The target was small ribosomal subunit protein uS8.

Target sequence: MMMDRIADMLTRIRNAQMAGIERIEMPASKTLLAMAELLKDEGYLGAVKAYNHKGHRFLRVTLRYDDEAKPIIREIKRISKSGRRVYVGADELPRVKNGYGVALISTSQGIMTDKKARSAQVGGEVLCTVF

Starting antibody Fv, numbered sequentially along each chain: VH: QVQLVQSGAEVKKPGASVKVSCKASGYTFTKYYMHWVRQAPGQGLEWMGRIDDGGSYTKYAPRLQDRVTMTRDTSTSTVYMELSSLRSEDTAVYYCARSEDDDELSIAYWGQGTTVTVSS VL: DVVMTQSPLSLPVTLGQPASISCKSSQSLSGGHPVIYLNWFQQRPGQSPRRLIYEVSNRASGVPDRFSGSGSGTDFTLKISRVEAEDVGVYYCMQDQESPPTFGQGTRLEIK

Here is the predicted structure of the unmutated complex.
């Protein structure tokens, strides 16, 4: 019934990277913007921009590739889903690929990386993991 | 006002390298991507590559990727393009071009061009 | 690579008359995106190129309203409603939706 907008964003990223596409667009939300900005700050994405098109708000995201045209994002997985949410305490925060990847955690203090959530001693919903 | 001022004309022999500079002013240098595009005499435009706003990520045209290197120097607000193993067909005017504010991949504001002549 | 093909390659026009330049891409640029990254550039004799149109139909800053762009899929058009003397030059379409960005071969506009 309801679309999982987070799952949709992650699928758009995976599909676009397989095709070598440089820009993707999707309907914007505060959650998607926050997640995309974190992925940019971690070096997985390029620019992240909200814009208006024909009365609707969209999010544009630039994808990154290495010198061999391989995606910078090697793996991206939806963890918590509608119908099966995944919550962790501060002492249960995941470590992705022994710290070489990141997890995005929705906490009472906002969406943040697993590293930042650990420093702030907060837990929350594990939205996705990225490597 | 956006200004892109490129280095002067170069004459090179085949097999040499050339390094063209593009000095930026009138905007926040660290917020925008820079492209390089060349134009052989009497010919159209060929995209060579781009360097991102931080200098960490470059993307080169596949047919040039073995010979081109792009770098940037934030302290001088300058972007460089180096083309090695020059051939006569590399004779061209070389342009730097900055992206637009709302689309960092766009090709929007152009430098004056740098003529590179490769002759034996 | 996406091949951009322009026609005509040479376009003599009488002052004050309309001009139309076609650009065709080797693959559709209209897939699932709200934005089509198709651009038009003008290069006057002896000058650097300047951007005229971006995203099919948006005029860049300072571009007169006699220039307009349209199209979708594989077919795109630049129109000049009334050609003026300063419009002499070469016009290029360019796609930057797929990597690498690619230009058409150019259309030389001349006053006859």
């Amino acid at each position: 019934m309801m679309m999982d907008r987070i799952a949709d964003m992650l699928t758009r990223i995976r599909n676009a990277q397989m095709a070598g596409i440089e820009r993707i667009e999707m309907p914007a939300s505060k959650t998607l913007l926050a997640m995309a900005e974190l992925l940019k700050d971690e070096g997985y994405l390029g620019a992240v921009k909200a814009y208006n098109h024909k009365g609707h708000r969209f999010l544009r995201v630039t994808l990154r590739y290495d010198d061999e045209a391989k995606p910078i994002i090697r793996e991206i997985k939806r963890i918590s889903k509608s119908g099966r949410r995944v919550y962790v305490g501060a002492d249960e925060l995941p470590r992705v690929k022994n710290g070489y990847g990141v997890a995005l955690i929705s906490t009472s203090q906002g969406i943040m990386t697993d590293k930042k959530a650990r420093s702030a001693q907060v837990g929350g919903e594990v939205l996705c993991t990225v490597f | 006002q956006v200004q892109l001022v490129q280095s002067g004309a170069e004459v090179k022999k085949p097999g040499a390298s050339v390094k063209v500079s593009c000095k930026a002013s009138g905007y926040t240098f660290t917020k925008y991507y820079m492209h390089w595009v060349r134009q052989a005499p009497g010919q159209g435009l060929e995209w060579m590559g781009r360097i991102d706003d931080g200098g960490s990520y470059t993307k080169y045209a596949p047919r040039l990727q073995d010979r081109v290197t792009m770098t940037r120097d934030t302290s001088t607000s300058t972007v460089y393009m180096e083309l090695s193993s020059l051939r006569s067909e590399d004779t061209a005017v070389y342009y730097c071009a900055r992206s637009e504010d709302d689309d960092e991949l766009s090709i929007a504001y152009w430098g004056q061009g740098t003529t590179v002549t490769v002759s034996s | 690579d996406v091949v951009m093909t322009q026609s005509p390659l040479s376009l003599p026009v009488t002052l004050g008359q309309p001009a139309s330049i076609s650009c065709k891409s080797s693959q559709s640029l209209s897939g699932g995106h709200p934005v089509i990254y198709l651009n038009w550039f003008q290069q006057r004799p002896g000058q650097s190129p300047r951007r005229l149109i971006y995203e099919v139909s948006n005029r860049a800053s300072g571009v007169p309203d006699r220039f307009s762009g349209s199209g979708s899929g594989t077919d795109f058009t630049l129109k000049i409603s009334r050609v003026e003397a300063e419009d002499v030059g070469v016009y290029y379409c360019m796609q930057d939706q797929e990597s690498p960005p690619t230009f058409g071969q150019g259309t030389r506009l001349e006053i006859k």

All structures and binding effects described here were computed, not measured.

The first variant carried heavy Asp101→Glu in CDR-H3, where the aspartate made a backbone hydrogen bond to target Lys49. The substitution was predicted to enhance affinity, and the variant became the current lead. Glutamate kept the same charge and the same bond, so the contacts did not explain the gain.

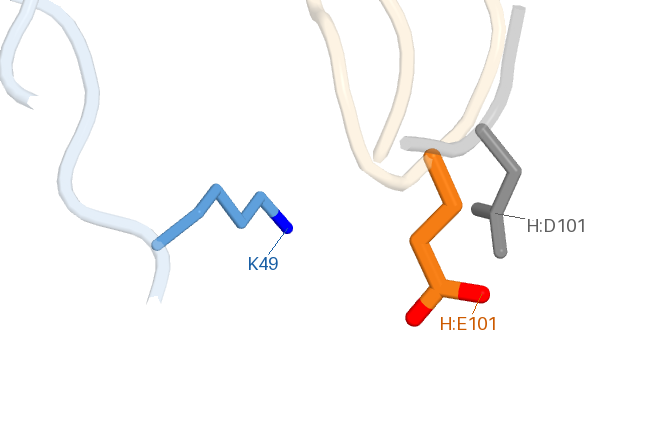
Heavy Asp101→Glu beside target Lys49, with the old side chain gray, the new one orange and the target residue blue. Only one of the repeated predictions is pictured each time, with dashes for its possible hydrogen bonds; the description keeps to bonds found in a majority of the models.

Heavy Arg50→Leu replaced a CDR-H2 arginine that formed a salt bridge with target Glu22. The computed effect on binding was about neutral, and the lead was retained. Leucine found no steady partner, but other contacts rearranged, and a new backbone hydrogen bond between light Gln97 and target Glu22 may have offset the loss.

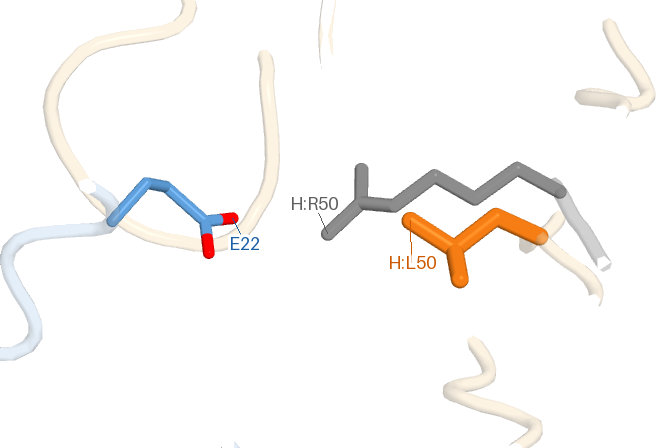
Heavy Arg50→Leu beside target Glu22.

Light Tyr37→Leu altered a CDR-L1 residue that lay against target Arg23 and Glu25 and hydrogen-bonded to Glu25 and Arg60. Predicted binding increased, and this variant became the current lead. Leucine rested against both target arginines, while new salt bridges joined heavy Asp103 to target Arg60 and heavy Glu104 to target Arg64. The smaller side chain may have let the acidic CDR-H3 settle better against these basic residues.

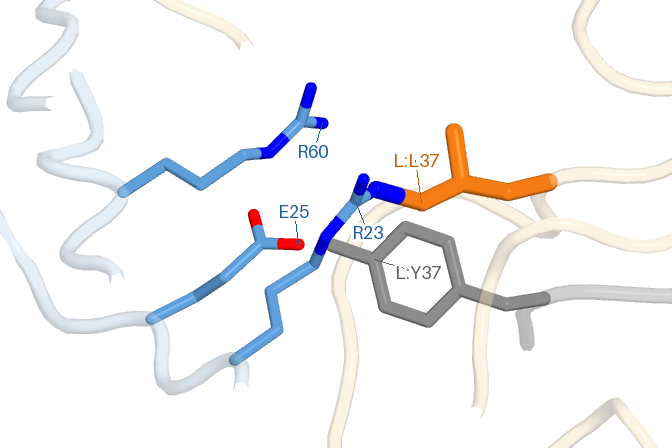
Light Tyr37→Leu with target Arg23, Glu25 and Arg60.

Heavy Asp52→Gly removed a CDR-H2 side chain that touched target Arg64 and paired with its charge. The variant was modelled as a far weaker binder than the current lead. Glycine made no steady contact, the pose shifted, and target Arg64 paired with heavy Asp53 while losing heavy Glu104. Heavy Asp52 probably helped fix the antibody's orientation.

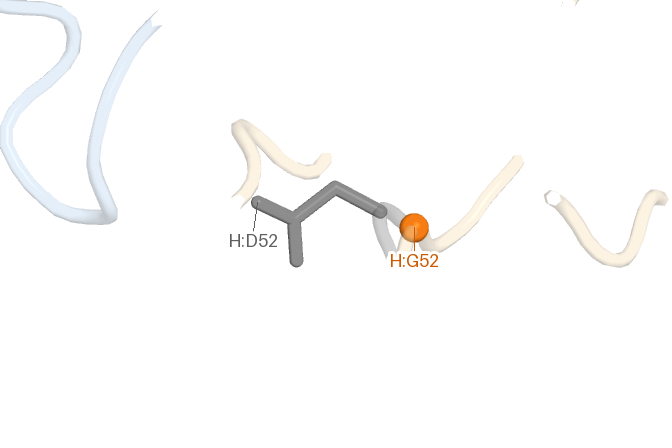
Heavy Asp52→Gly, with the old binder laid onto the new pose and no target residue near enough to draw.

The next variant combined heavy Gly54→Leu + light Leu37→Tyr. The CDR-H2 glycine had no steady target contact, whereas the leucine touched target Arg23 and Arg60. The pair was expected to make binding much weaker and was set aside. Tyrosine recovered its earlier hydrogen bonds, but heavy Glu104 lost interactions with target Ala47, Thr62 and Arg64. That loss may have mattered, although this variant alone could not separate the two substitutions.

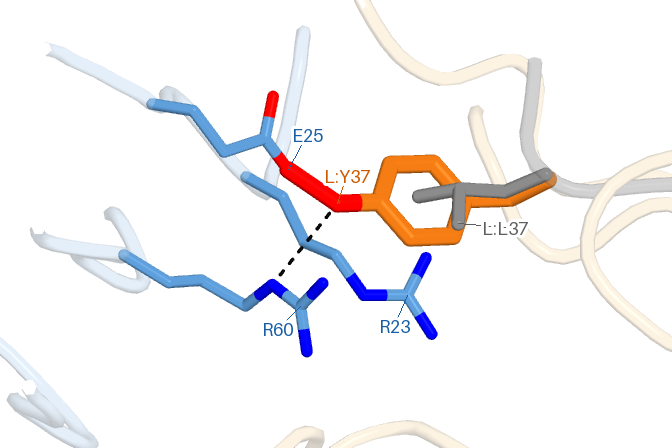
Light Leu37→Tyr with target Arg23, Glu25 and Arg60, the old binder laid onto the new pose.

Heavy Tyr33→Phe removed the hydroxyl from a CDR-H1 ring that rested on target Ala47. The antibody's predicted hold on the target was far weaker, and the lead stood. No reliable pose emerged, so a polar role for the hydroxyl remained only a possibility.

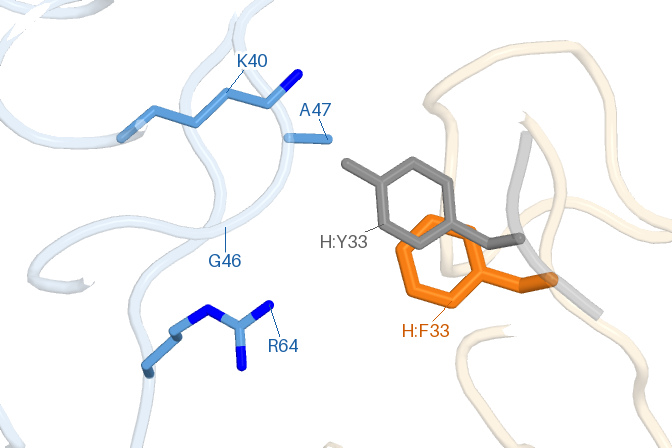
Heavy Tyr33→Phe with target Lys40, Gly46, Ala47 and Arg64.

Heavy Gly54→Leu was then tested alone, again replacing a glycine with no steady partner. It was predicted to be roughly affinity-neutral and was not kept. Leucine likewise made no lasting contact. This pointed to light Tyr37, alone or in combination, as the source of the earlier double variant's decline.

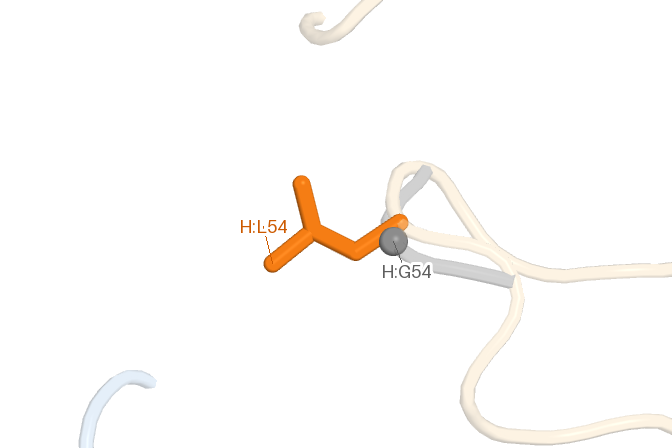
Heavy Gly54→Leu, with no target residue close enough to show.

Heavy Asp53→Asn + heavy Asp102→Glu changed two aspartates. The first formed a salt bridge with target Lys40, and the second only grazed target Ala47, Val48 and Lys49. The computed effect on binding was strongly detrimental, and neither was kept. Without a trustworthy pose, the lost charge and the longer side chain could not be distinguished as causes.

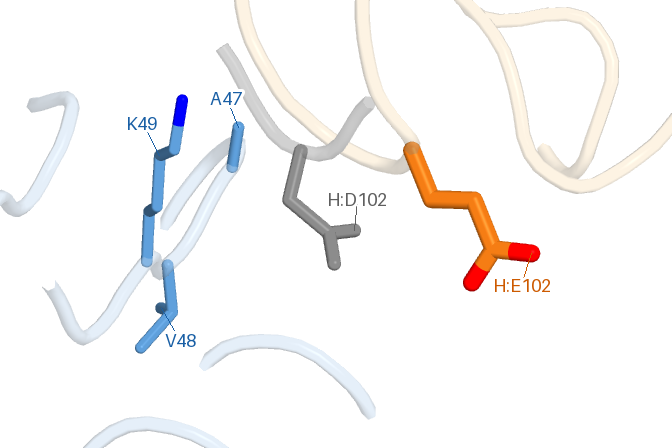
Heavy Asp102→Glu with target Ala47, Val48 and Lys49, the variant laid onto the earlier design's pose.

In light Pro34→Val + light Ser99→Thr, the original CDR-L1 proline nestled against target Glu25, His53 and Phe58, with a backbone hydrogen bond to His53. The CDR-L3 serine touched and hydrogen-bonded to target Glu22. Predicted binding decreased sharply, so the lead stayed. Valine kept the packing, added target Tyr51 and moved its backbone bond to Glu25, while threonine preserved the serine's contacts. Light Leu37 lost touch with target Arg60, but these modest changes hardly explained so large a drop.

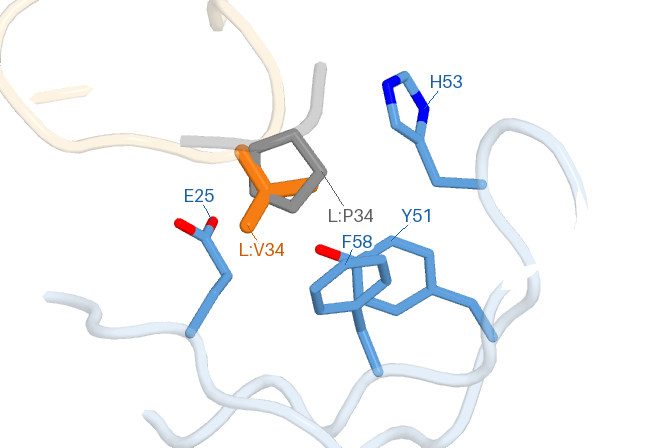
Light Pro34→Val with target Glu25, Tyr51, His53 and Phe58.

Heavy Glu104→Phe replaced a CDR-H3 glutamate that lay against target Ala47 and Thr62, hydrogen-bonded to the Ala47 backbone and formed a salt bridge with Arg64. The variant was predicted to be a far weaker binder than the current lead and was dropped. It could not be placed with confidence; perhaps the ring was too bulky for this spot on the target's strands.

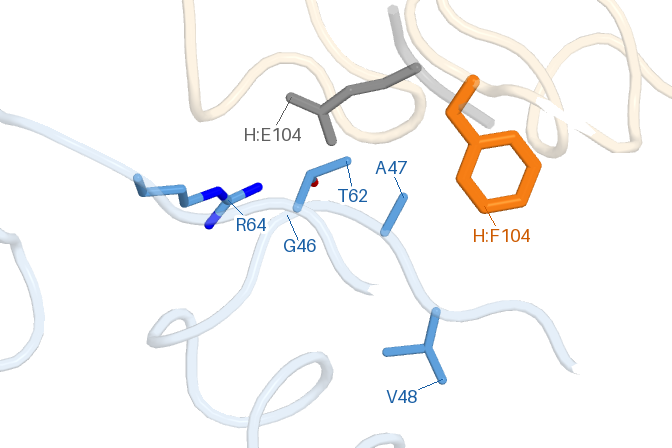
Heavy Glu104→Phe with target Gly46, Ala47, Val48, Thr62 and Arg64.

Heavy Gly54→Leu + heavy Glu104→Pro changed the unengaged glycine and that same well-connected glutamate. The pair was expected to make binding stronger, and the variant became the current lead. Proline gave up the polar bonds but still sat on target Ala47 and Thr62. Target Arg64 now met heavy Leu54 and paired with heavy Asp53, and heavy Ser56 gained a backbone hydrogen bond with target Asp67. Since the leucine alone had been neutral, proline may have freed Arg64 for CDR-H2, although proline was never tested separately.

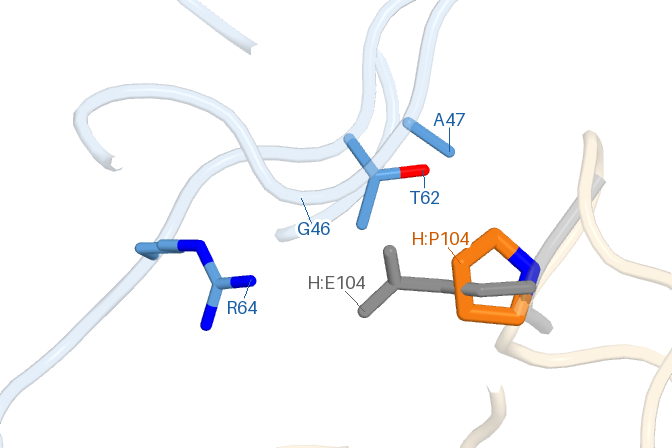
Heavy Glu104→Pro with target Gly46, Ala47, Thr62 and Arg64.

Heavy Asp52→Met + heavy Asp102→Tyr replaced one aspartate paired with target Arg64 and another resting on target Lys49. The modelled hold on the target was much weaker, and the lead was retained. Methionine had no steady partner, while tyrosine settled on target Gly46 and Ala47. Heavy Pro104 lost target Ala47, and light Asp96 lost its bonds to target Arg23. Either the missing salt bridge or crowding by the ring could have been responsible.

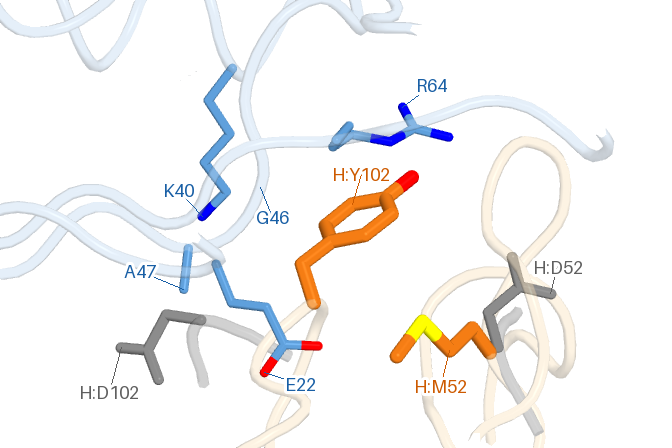
Heavy Asp52→Met + heavy Asp102→Tyr with target Glu22, Lys40, Gly46, Ala47 and Arg64, the old binder laid onto the new pose.

Heavy Asp53→Asn, now alone, neutralized a residue that formed a salt bridge with target Arg64 in the current lead. It was predicted to reduce affinity and was not kept. Asparagine made no steady contact, and a new hydrogen bond from heavy Ser56 to that arginine apparently fell short of replacing the charge pair.

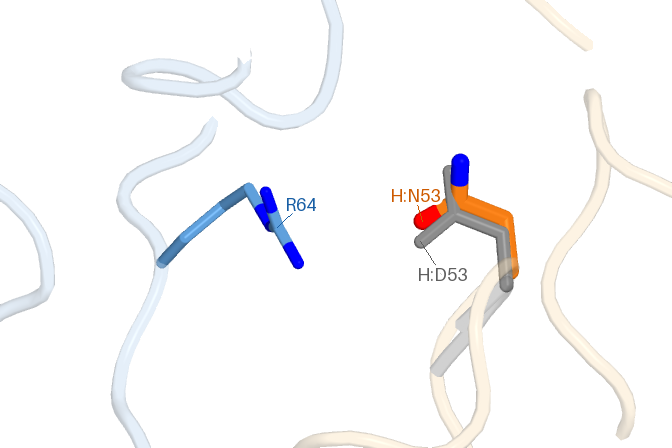
Heavy Asp53→Asn beside target Arg64.

Light Pro34→Val was also tested alone, with the proline still against target Glu25, His53 and Phe58. Predicted binding showed essentially no change, and proline stayed. Valine again added target Tyr51 and shifted its backbone bond from His53 to Glu25, apparently an even trade. This cast suspicion on light Ser99→Thr in the earlier pair, though the lead had changed in between.

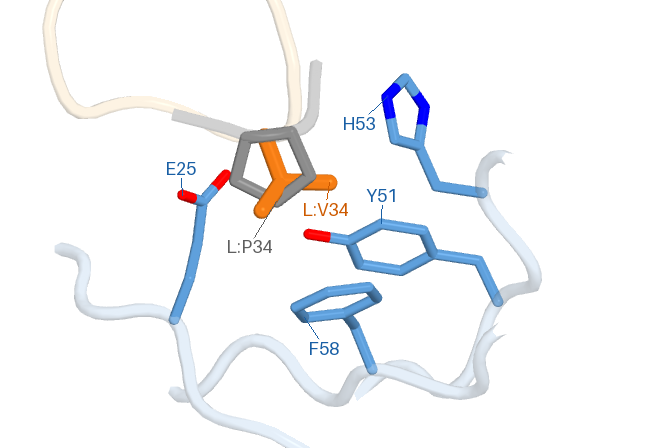
Light Pro34→Val with target Glu25, Tyr51, His53 and Phe58.

The best design overall carried heavy Gly54→Leu + heavy Asp101→Glu + heavy Glu104→Pro + light Tyr37→Leu. It was predicted to bind far better than the starting antibody, with a confidently modelled interface.

Final sequence: VH: QVQLVQSGAEVKKPGASVKVSCKASGYTFTKYYMHWVRQAPGQGLEWMGRIDDLGSYTKYAPRLQDRVTMTRDTSTSTVYMELSSLRSEDTAVYYCARSEEDDPLSIAYWGQGTTVTVSS VL: DVVMTQSPLSLPVTLGQPASISCKSSQSLSGGHPVILLNWFQQRPGQSPRRLIYEVSNRASGVPDRFSGSGSGTDFTLKISRVEAEDVGVYYCMQDQESPPTFGQGTRLEIK

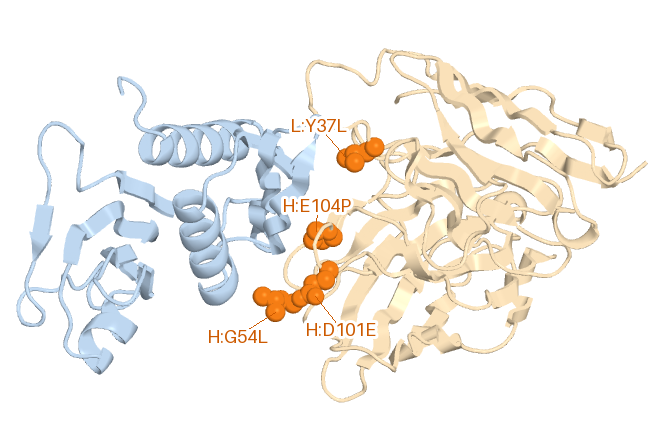
The final complex, with the target pale blue, the antibody pale orange and side chains that differ from the start as orange spheres.

The predictions favored acidic side chains facing the target's basic strands: heavy Asp52 and Asp53 at target Arg64, and heavy Asp103, light Glu55 and light Asp96 around target Arg23, Lys49 and Arg60. They also favored nonaromatic hydrophobic packing, with light Leu37 on target Arg23 and, as a pair, heavy Pro104 on target Ala47 and Thr62 and heavy Leu54 on target Arg64. Glutamate was preferred to aspartate at heavy 101, while light 34 accepted proline or valine and heavy 50 tolerated leucine. The predictions argued against neutralizing the CDR-H2 aspartates, removing the hydroxyl of heavy Tyr33, and placing aromatic rings at heavy 104 or light 37. Larger residues at heavy 102 and light 99 were also suspect, but were tested only in pairs.